# Fitting a minibinder to a DUF6907 protein

An arginine stands beside an alanine on a loop of our target, the DUF6907 domain-containing protein from Nocardioides. The rest of the site spans several strands and a stretch rich in charged residues.

Target: MGSRHGQHDPAHAPTWLTAPCPPWCTRSHREQDHPEDRRHQDDGTVVPVVLGRVEPGRLGYLAQAGEVVVQRIRDLPPGAPTWLVIAESERARTPLVLSEESAARLRSALPEPT

Our starting binder, a helical chain of 63 residues: HPLTEEELRSVVASRVDRLLEDLENAAGRATMSRYIRAQFRDRIEALAEKYGAELVAEILREQ

Predicted complex (target, then binder):
């Protein structure tokens, strides 16, 4: 079943999808999808966080509950890179978009918690 | 070769429908709902910038 994994209905695969979905792709692909919208993506992962905010006139950081979403995306063309889109949920306009290689470097740079 | 009015409307309708589908598919995940709504607003704004705000608003009202 390689390319038509059970996460996607093989009977409804669009004609423009000529290569199998990556195993992490959960997006429905439809014949009517505009060429610029034809991409693979997962559902994303939500990470609850405490954000440190600096406010004018205050010393130190103010703790604020928040969340970060991490979503995997790959465009359709052969050889297209896989991107990790990292965004604070309330500020989706300014995501950090990293290649998988850069995301791995970021993960390696995080110190162990004490 | 500019698109006719009908072709342009069809393109915008298709792209708005894709965004609505993504939003609907995420609706059962409360936390993702906040992110997906923010992303939806951002991407609708991008379509409005590219294709015209009045057309996108009209298509959204029809959906």
């Amino acid at each position: 079943m390689g390319s038509r994994h059970g996460q996607h209905d093989p009977a409804h695969a669009p004609t423009w999808l000529t290569a199998p979905c990556p195993p992490w792709c959960t997006r429905s692909h439809r014949e009517q999808d505009h060429p610029e919208d034809r991409r693979h993506q997962d559902d994303g992962t939500v990470v609850p966080v405490v954000l440190g905010r600096v406010e004018p006139g205050r010393l130190g950081y103010l703790a604020q509950a928040g969340e970060v979403v991490v979503q995997r995306i790959r465009d359709l063309p052969p050889g297209a890179p896989t991107w990790l889109v990292i965004a604070e949920s309330e500020r989706a306009r300014t995501p950090l978009v990293l290649s998988e290689e850069s995301a791995a470097r970021l993960r390696s740079a995080l110190p162990e918690p004490t | 070769h500019p698109l006719t009015e009908e072709e342009l409307r069809s393109v915008v309708a298709s792209r708005v429908d894709r965004l609505l589908e993504d939003l609907e598919n995420a609706a059962g995940r409360a936390t993702m709902s906040r992110y997906i709504r923010a992303q939806f607003r951002d991407r609708i704004e991008a379509l409005a910038e590219k294709y015209g705000a009045e057309l996108v608003a009209e298509i959204l009202r029809e959906q």

Every structure and outcome here comes from comparing computed predictions, not from measurement.

## 1. Positions 22, 43 and 51

Is predicted binding better after changing the binder's aspartate 22 to serine, arginine 43 to phenylalanine and tyrosine 51 to phenylalanine? No, it's worse.

Ser22 loses the salt bridge to target Arg27. Phe43 removes a positive charge near target Arg39, but neither phenylalanine finds a steady partner. The lost bridge may outweigh that relief, and we keep the starting design.

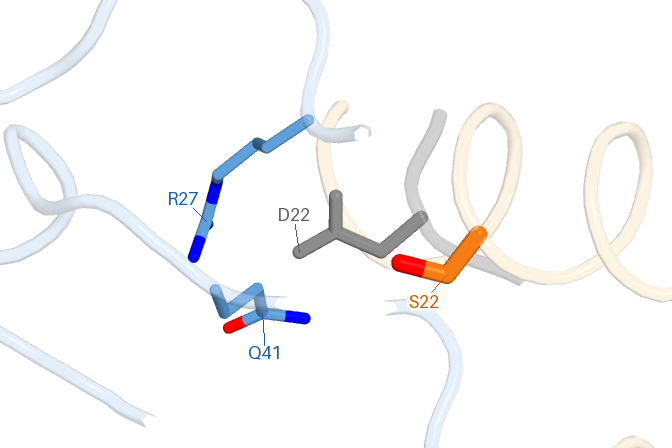
Aspartate 22 to serine, with the old side chain gray, the new one orange, and target Arg27 and Gln41 blue. Dashes in these pictures mark polar contacts in a single prediction; a bond that most other predictions lack is treated as absent in the text.

## 2. Positions 14, 17 and 39

Are serine 14 to alanine, aspartate 17 to serine and glutamine 39 to lysine likely to make the binder stickier? Yes, likely stickier.

Ala14 rests against target Gln32 instead of hydrogen bonding to it, and its backbone bonds to target Arg30. Ser17 replaces a salt bridge to that arginine with a hydrogen bond. Position 39, formerly grazing target Ala92, now hydrogen bonds to target Gln71. We cannot divide the credit, and all three changes carry forward.

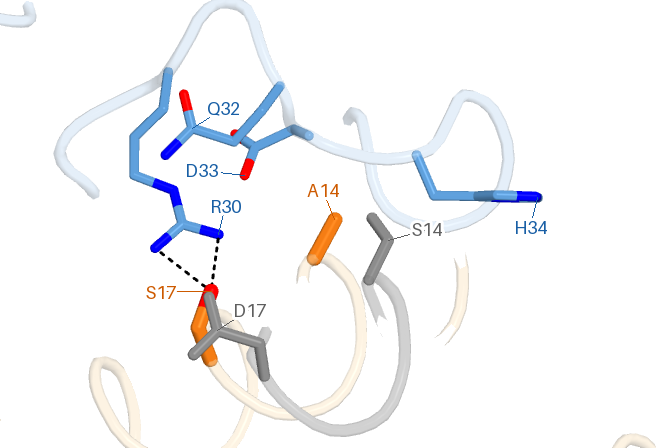
Serine 14 to alanine and aspartate 17 to serine, with target Arg30 and Gln32.

## 3. Positions 21, 22 and 50

Should we expect glutamate 21 to phenylalanine, aspartate 22 to asparagine and lysine 50 to alanine to boost binding? No, expect a steep decline.

The old residues form salt bridges with target Arg30, Arg27 and Glu36, respectively. The mutant cannot be placed reliably, perhaps because neutral side chains forfeit that charge matching.

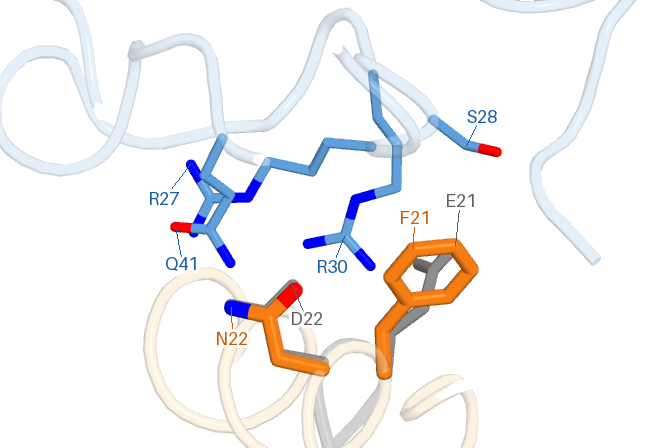
Glutamate 21 to phenylalanine and aspartate 22 to asparagine, overlaid on the earlier pose, with target Arg27 and Arg30.

## 4. Positions 31 and 34

Is modelled binding better after threonine 31 to leucine and arginine 34 to asparagine, or not? It's far worse.

Leu31 lies more closely against target Asp43, Gly44 and Val46. But Asn34 loses the salt bridge to target Glu90, and binder Asp42 loses its bridge to target Arg93. The added packing apparently cannot compensate.

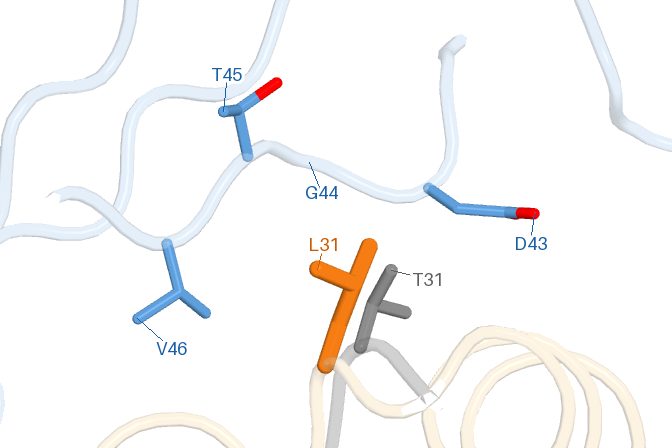
Threonine 31 to leucine, with target Asp43 through Val46.

## 5. Position 42

Is aspartate 42 to leucine likely to tighten the binder's grip? Yes, a tighter grip is predicted.

The salt bridge to target Arg93 gives way to packing against that residue and neighboring Ala92. Remember that arginine carries its charge on a hydrocarbon stalk. That stalk and alanine's methyl group plausibly make a good seat for leucine. Leu42 joins the best design so far.

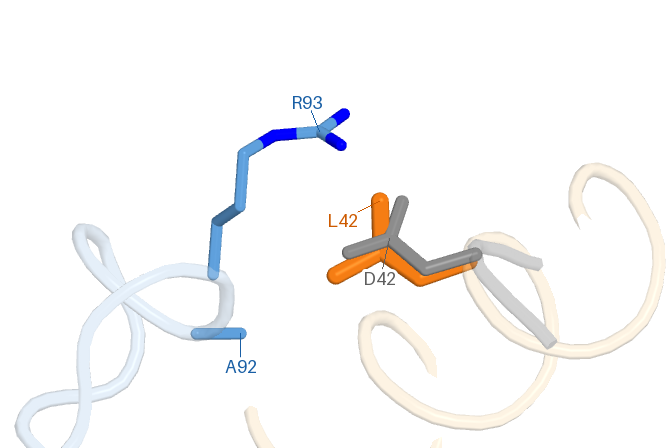
Aspartate 42 to leucine, with target Ala92 and Arg93.

## 6. Positions 15, 35 and 62

Should we expect a boost from arginine 15 to leucine, tyrosine 35 to methionine and glutamate 62 to arginine? No, expect a large drop.

Arg15 pairs with target Glu36 and Asp37, while Tyr35 nestles among target Val69, Ala87, Ser89 and Ala92. Glu62 has no steady partner. The mutant finds no dependable placement, and losing either the charge pairing or the ring could be responsible.

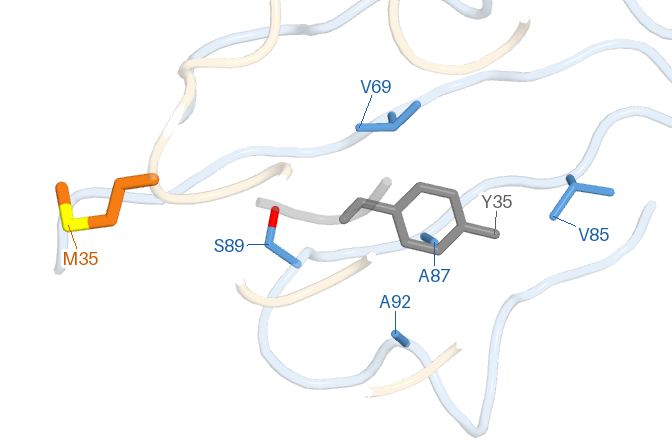
Tyrosine 35 to methionine, overlaid on the earlier pose, with target Val69, Ala87 and Ala92.

## 7. Positions 35, 42 and 51

Does predicted binding improve with tyrosine 35 to leucine, leucine 42 to valine and tyrosine 51 to glutamine? No, it's much worse.

Tyr35 and Leu42 both lean on target Ala92, whereas Tyr51 only brushes target His34. Smaller side chains may leave the nonpolar surface poorly covered, though the mutant's placement is too uncertain to tell.

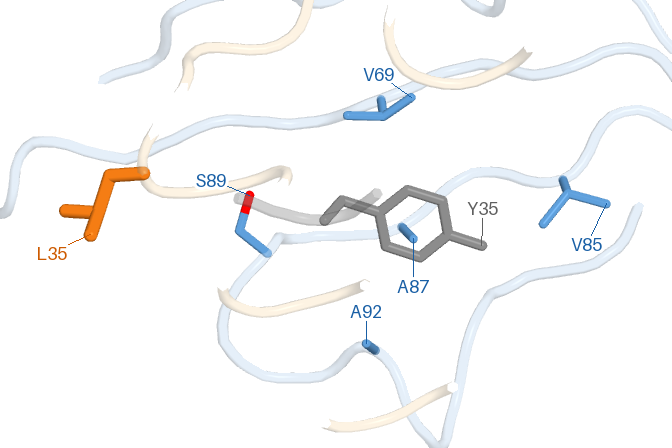
Tyrosine 35 to leucine, overlaid on the earlier pose, with target Val69, Ala87 and Ala92.

## 8. Positions 17 and 34

Would serine 17 to lysine and arginine 34 to tyrosine make the binder stickier? No, likely less sticky.

Where Arg34 makes only light contact, Tyr34 lies along target Glu90 through Ala92 and bonds backbone to backbone with target Ser89. However, the binder shifts, and positions 14 and 17 lose their hydrogen bonds to target Arg30, which may repel the new lysine.

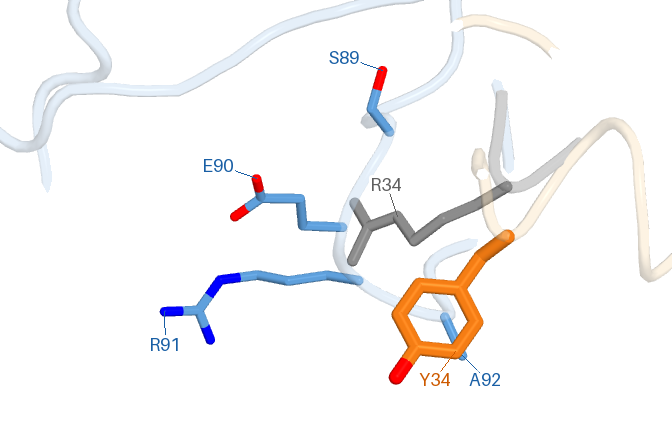
Arginine 34 to tyrosine, with target Ser89 through Ala92 and the old binder overlaid on the new pose.

## 9. Positions 5 and 24

Should we expect glutamate 5 to proline and glutamate 24 to arginine to boost binding? Yes, a boost is predicted.

Neither position touches the target steadily, before or after. Elsewhere, binder Arg29 gains hydrogen bonds and packing with target Thr26, while binder Tyr35 leaves target Ser89. The contacts don't explain how the changes bring this about. Both carry forward.

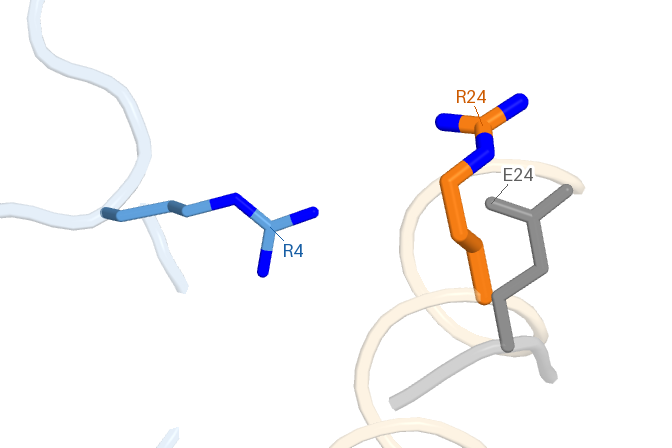
Glutamate 24 to arginine, with target Arg4.

## 10. Positions 29 and 35

Is computed binding better after arginine 29 to lysine and tyrosine 35 to asparagine, or not? It's far worse.

Lys29 touches target Asp43 but loses the salt bridge to it and the bonds to target Thr26. As the binder shifts, Asn35 abandons the ring's seat around target Val69 and bonds to the target backbone at Glu88 and Ser89. These seem poor substitutes, though we cannot separate the two changes.

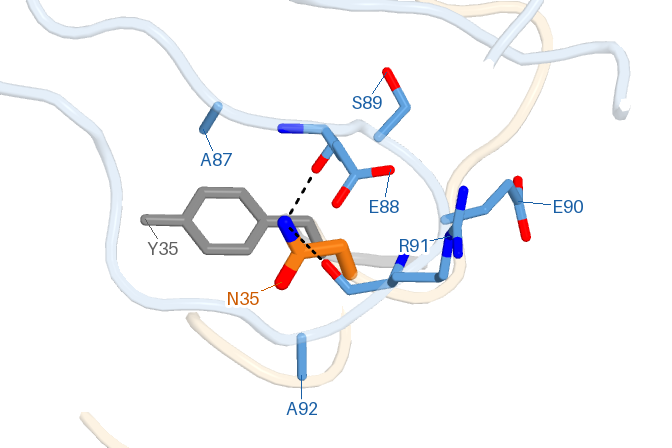
Tyrosine 35 to asparagine, with target Ala87 through Ala92 and the old binder overlaid on the new pose.

## 11. Positions 17, 29 and 35

Is a stickier binder likely with serine 17 to aspartate, arginine 29 to glutamate and tyrosine 35 to leucine? No, likely far less sticky.

No trustworthy arrangement emerges. Asp17 pairs with target Arg30 in the starting design, so suspicion falls elsewhere. Glu29 could repel target Asp43, and Leu35 lacks the ring and its hydrogen bond to target Gln71.

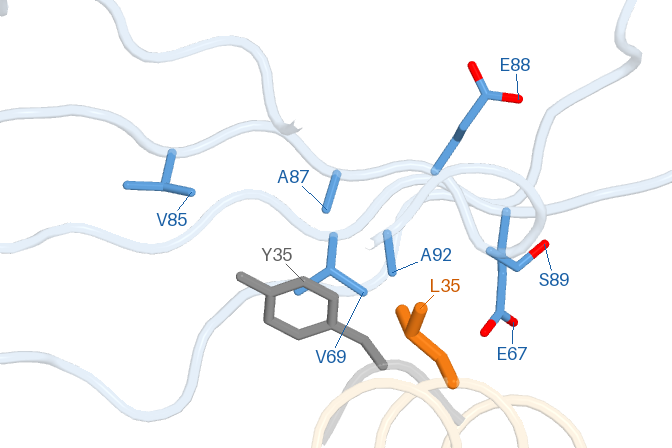
Tyrosine 35 to leucine, with target Val69, Ala87 and Ala92.

## 12. Position 39

Should we expect lysine 39 to arginine to strengthen binding? No, expect about the same.

Arg39 hydrogen bonds to target Gln71, which Lys39 by now only skims. Such a bond may merely replace one with water. The best design so far keeps lysine.

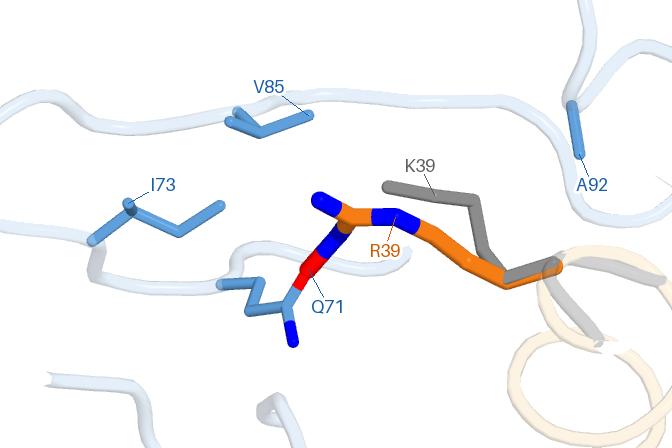
Lysine 39 to arginine, with target Gln71, Ile73, Val85 and Ala92.

## 13. Positions 22, 24 and 34

Is predicted binding better after aspartate 22 to histidine, arginine 24 to tyrosine and arginine 34 to serine? No, it's worse.

His22 touches target Arg27 without the old salt bridge, Ser34 gives up bridges to target Glu67 and Glu90, and position 24 remains unengaged. A new bridge from binder Glu21 to target Arg30 apparently falls short of repaying those losses.

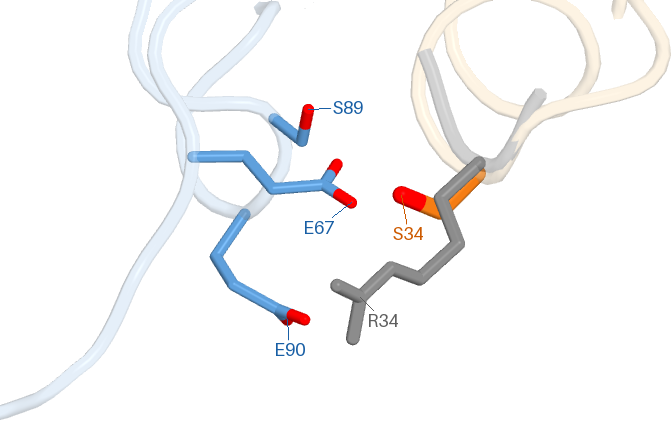
Arginine 34 to serine, with target Glu67, Ser89 and Glu90.

## 14. Position 42

Is leucine 42 to glutamate likely to make the binder stickier? No, likely much less sticky.

You might anticipate a salt bridge to target Arg93, but none appears. Glu42 keeps only the contact with target Ala92, and binder Arg29 and Thr31 lose hydrogen bonds. Charge seems ill suited to leucine's seat.

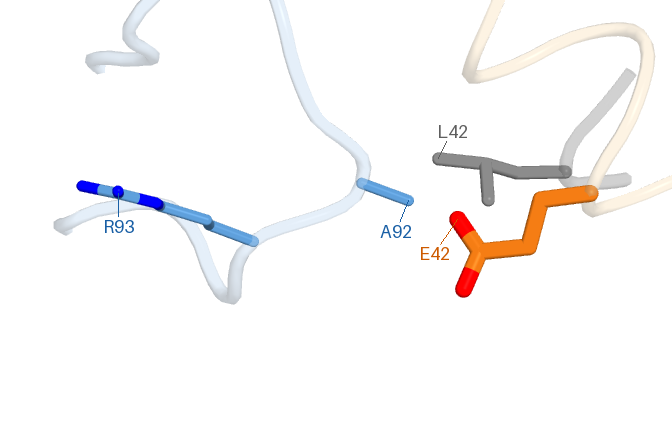
Leucine 42 to glutamate, with target Ala92 and Arg93.

## 15. Position 42

Can we expect a boost from leucine 42 to aspartate? No, expect a sharp decline.

Asp42 leaves target Ala92 and scarcely reaches target Arg93, and the same hydrogen bonds disappear elsewhere. Reversing our earlier change supports the inference that nonpolar packing matters here.

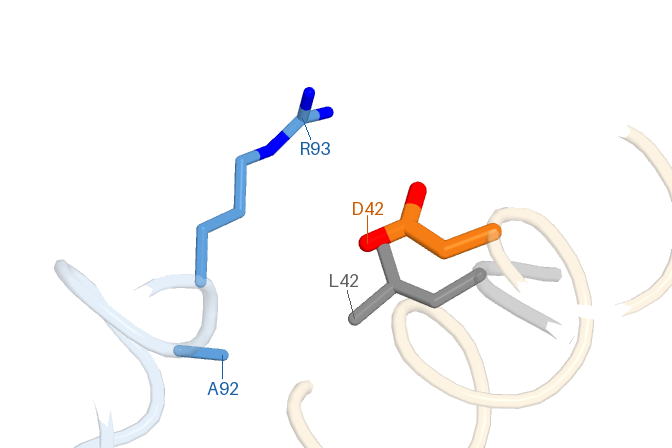
Leucine 42 to aspartate, with target Ala92 and Arg93.

## 16. Positions 29, 33 and 42

Does modelled binding improve after arginine 29 to glutamate, serine 33 to alanine and leucine 42 to aspartate? No, it's far worse.

Glu29 loses hold of target Thr26 and Asp43, and Ala33 loses a faint contact with target Val46. Asp42 does bridge to target Arg93 this time, but that seemingly cannot offset removing both arginine and leucine.

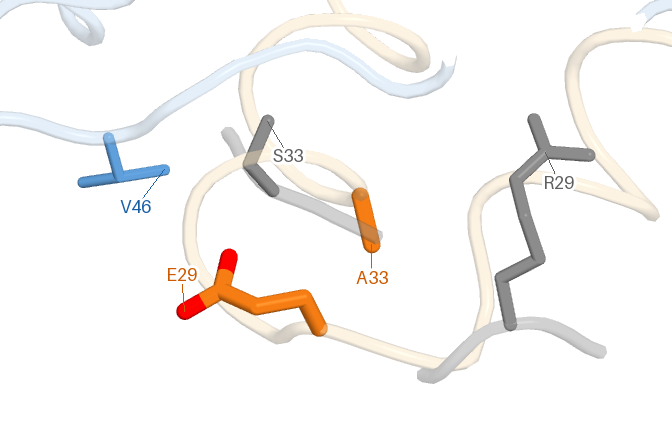
Arginine 29 to glutamate and serine 33 to alanine, with target Val46 and the old binder overlaid on the new pose.

## 17. Position 29

Is arginine 29 to tyrosine likely to give a firmer hold? No, a far weaker one is predicted.

Tyr29 rests against target Asp43 without a salt bridge and loses the hydrogen bonds to target Thr26. Binder Thr31 and Arg34 shed contacts too. This lone change suggests that arginine's charged, hydrogen-bonding tip supports the surrounding interface.

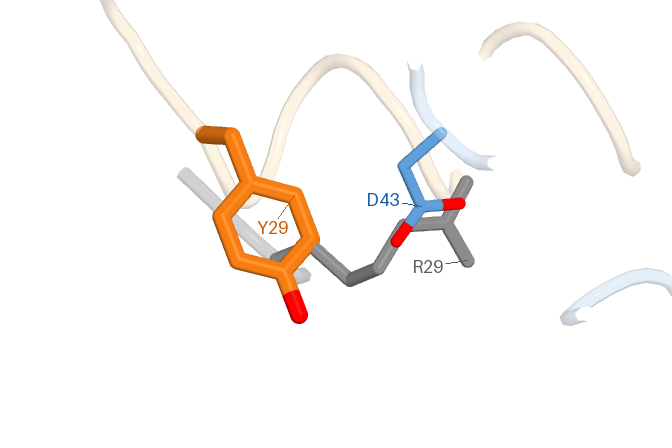
Arginine 29 to tyrosine, with target Asp43 and the old binder overlaid on the new pose.

## What does this target want?

The best design overall is mutant 9, carrying Pro5, Ala14, Ser17, Arg24, Lys39 and Leu42. It is predicted to bind far better than the start, with a confidently modelled interface.

Final sequence: HPLTPEELRSVVAARVSRLLEDLRNAAGRATMSRYIRAKFRLRIEALAEKYGAELVAEILREQ

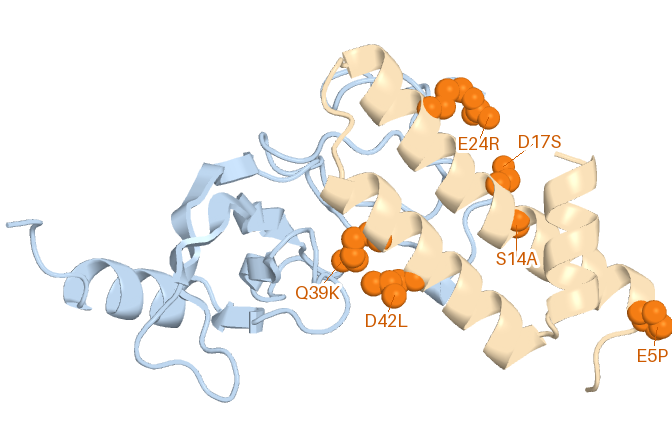
The final complex, with the target pale blue, the binder pale orange and side chains that differ from the start as orange spheres.

The clearest lessons come from single changes. The predictions favor nonpolar leucine at binder position 42, against target Ala92 and Arg93, and arginine at 29, linking target Thr26 and Asp43. Position 39 accepts lysine or arginine.

They also appear to favor tyrosine at 35, over target Val69, Gln71, Ala87 and Ala92. Every mutant lacking it fares far worse, although each carries other changes. With similar caution, they favor matched charges: binder Arg15, Arg18, Arg34 and Lys50 facing the target's acidic residues, and binder Asp22 and Glu45 facing its arginines.

On these predictions, avoid an acid at 42, replacing Arg29 or Tyr35, and removing several salt bridges at once.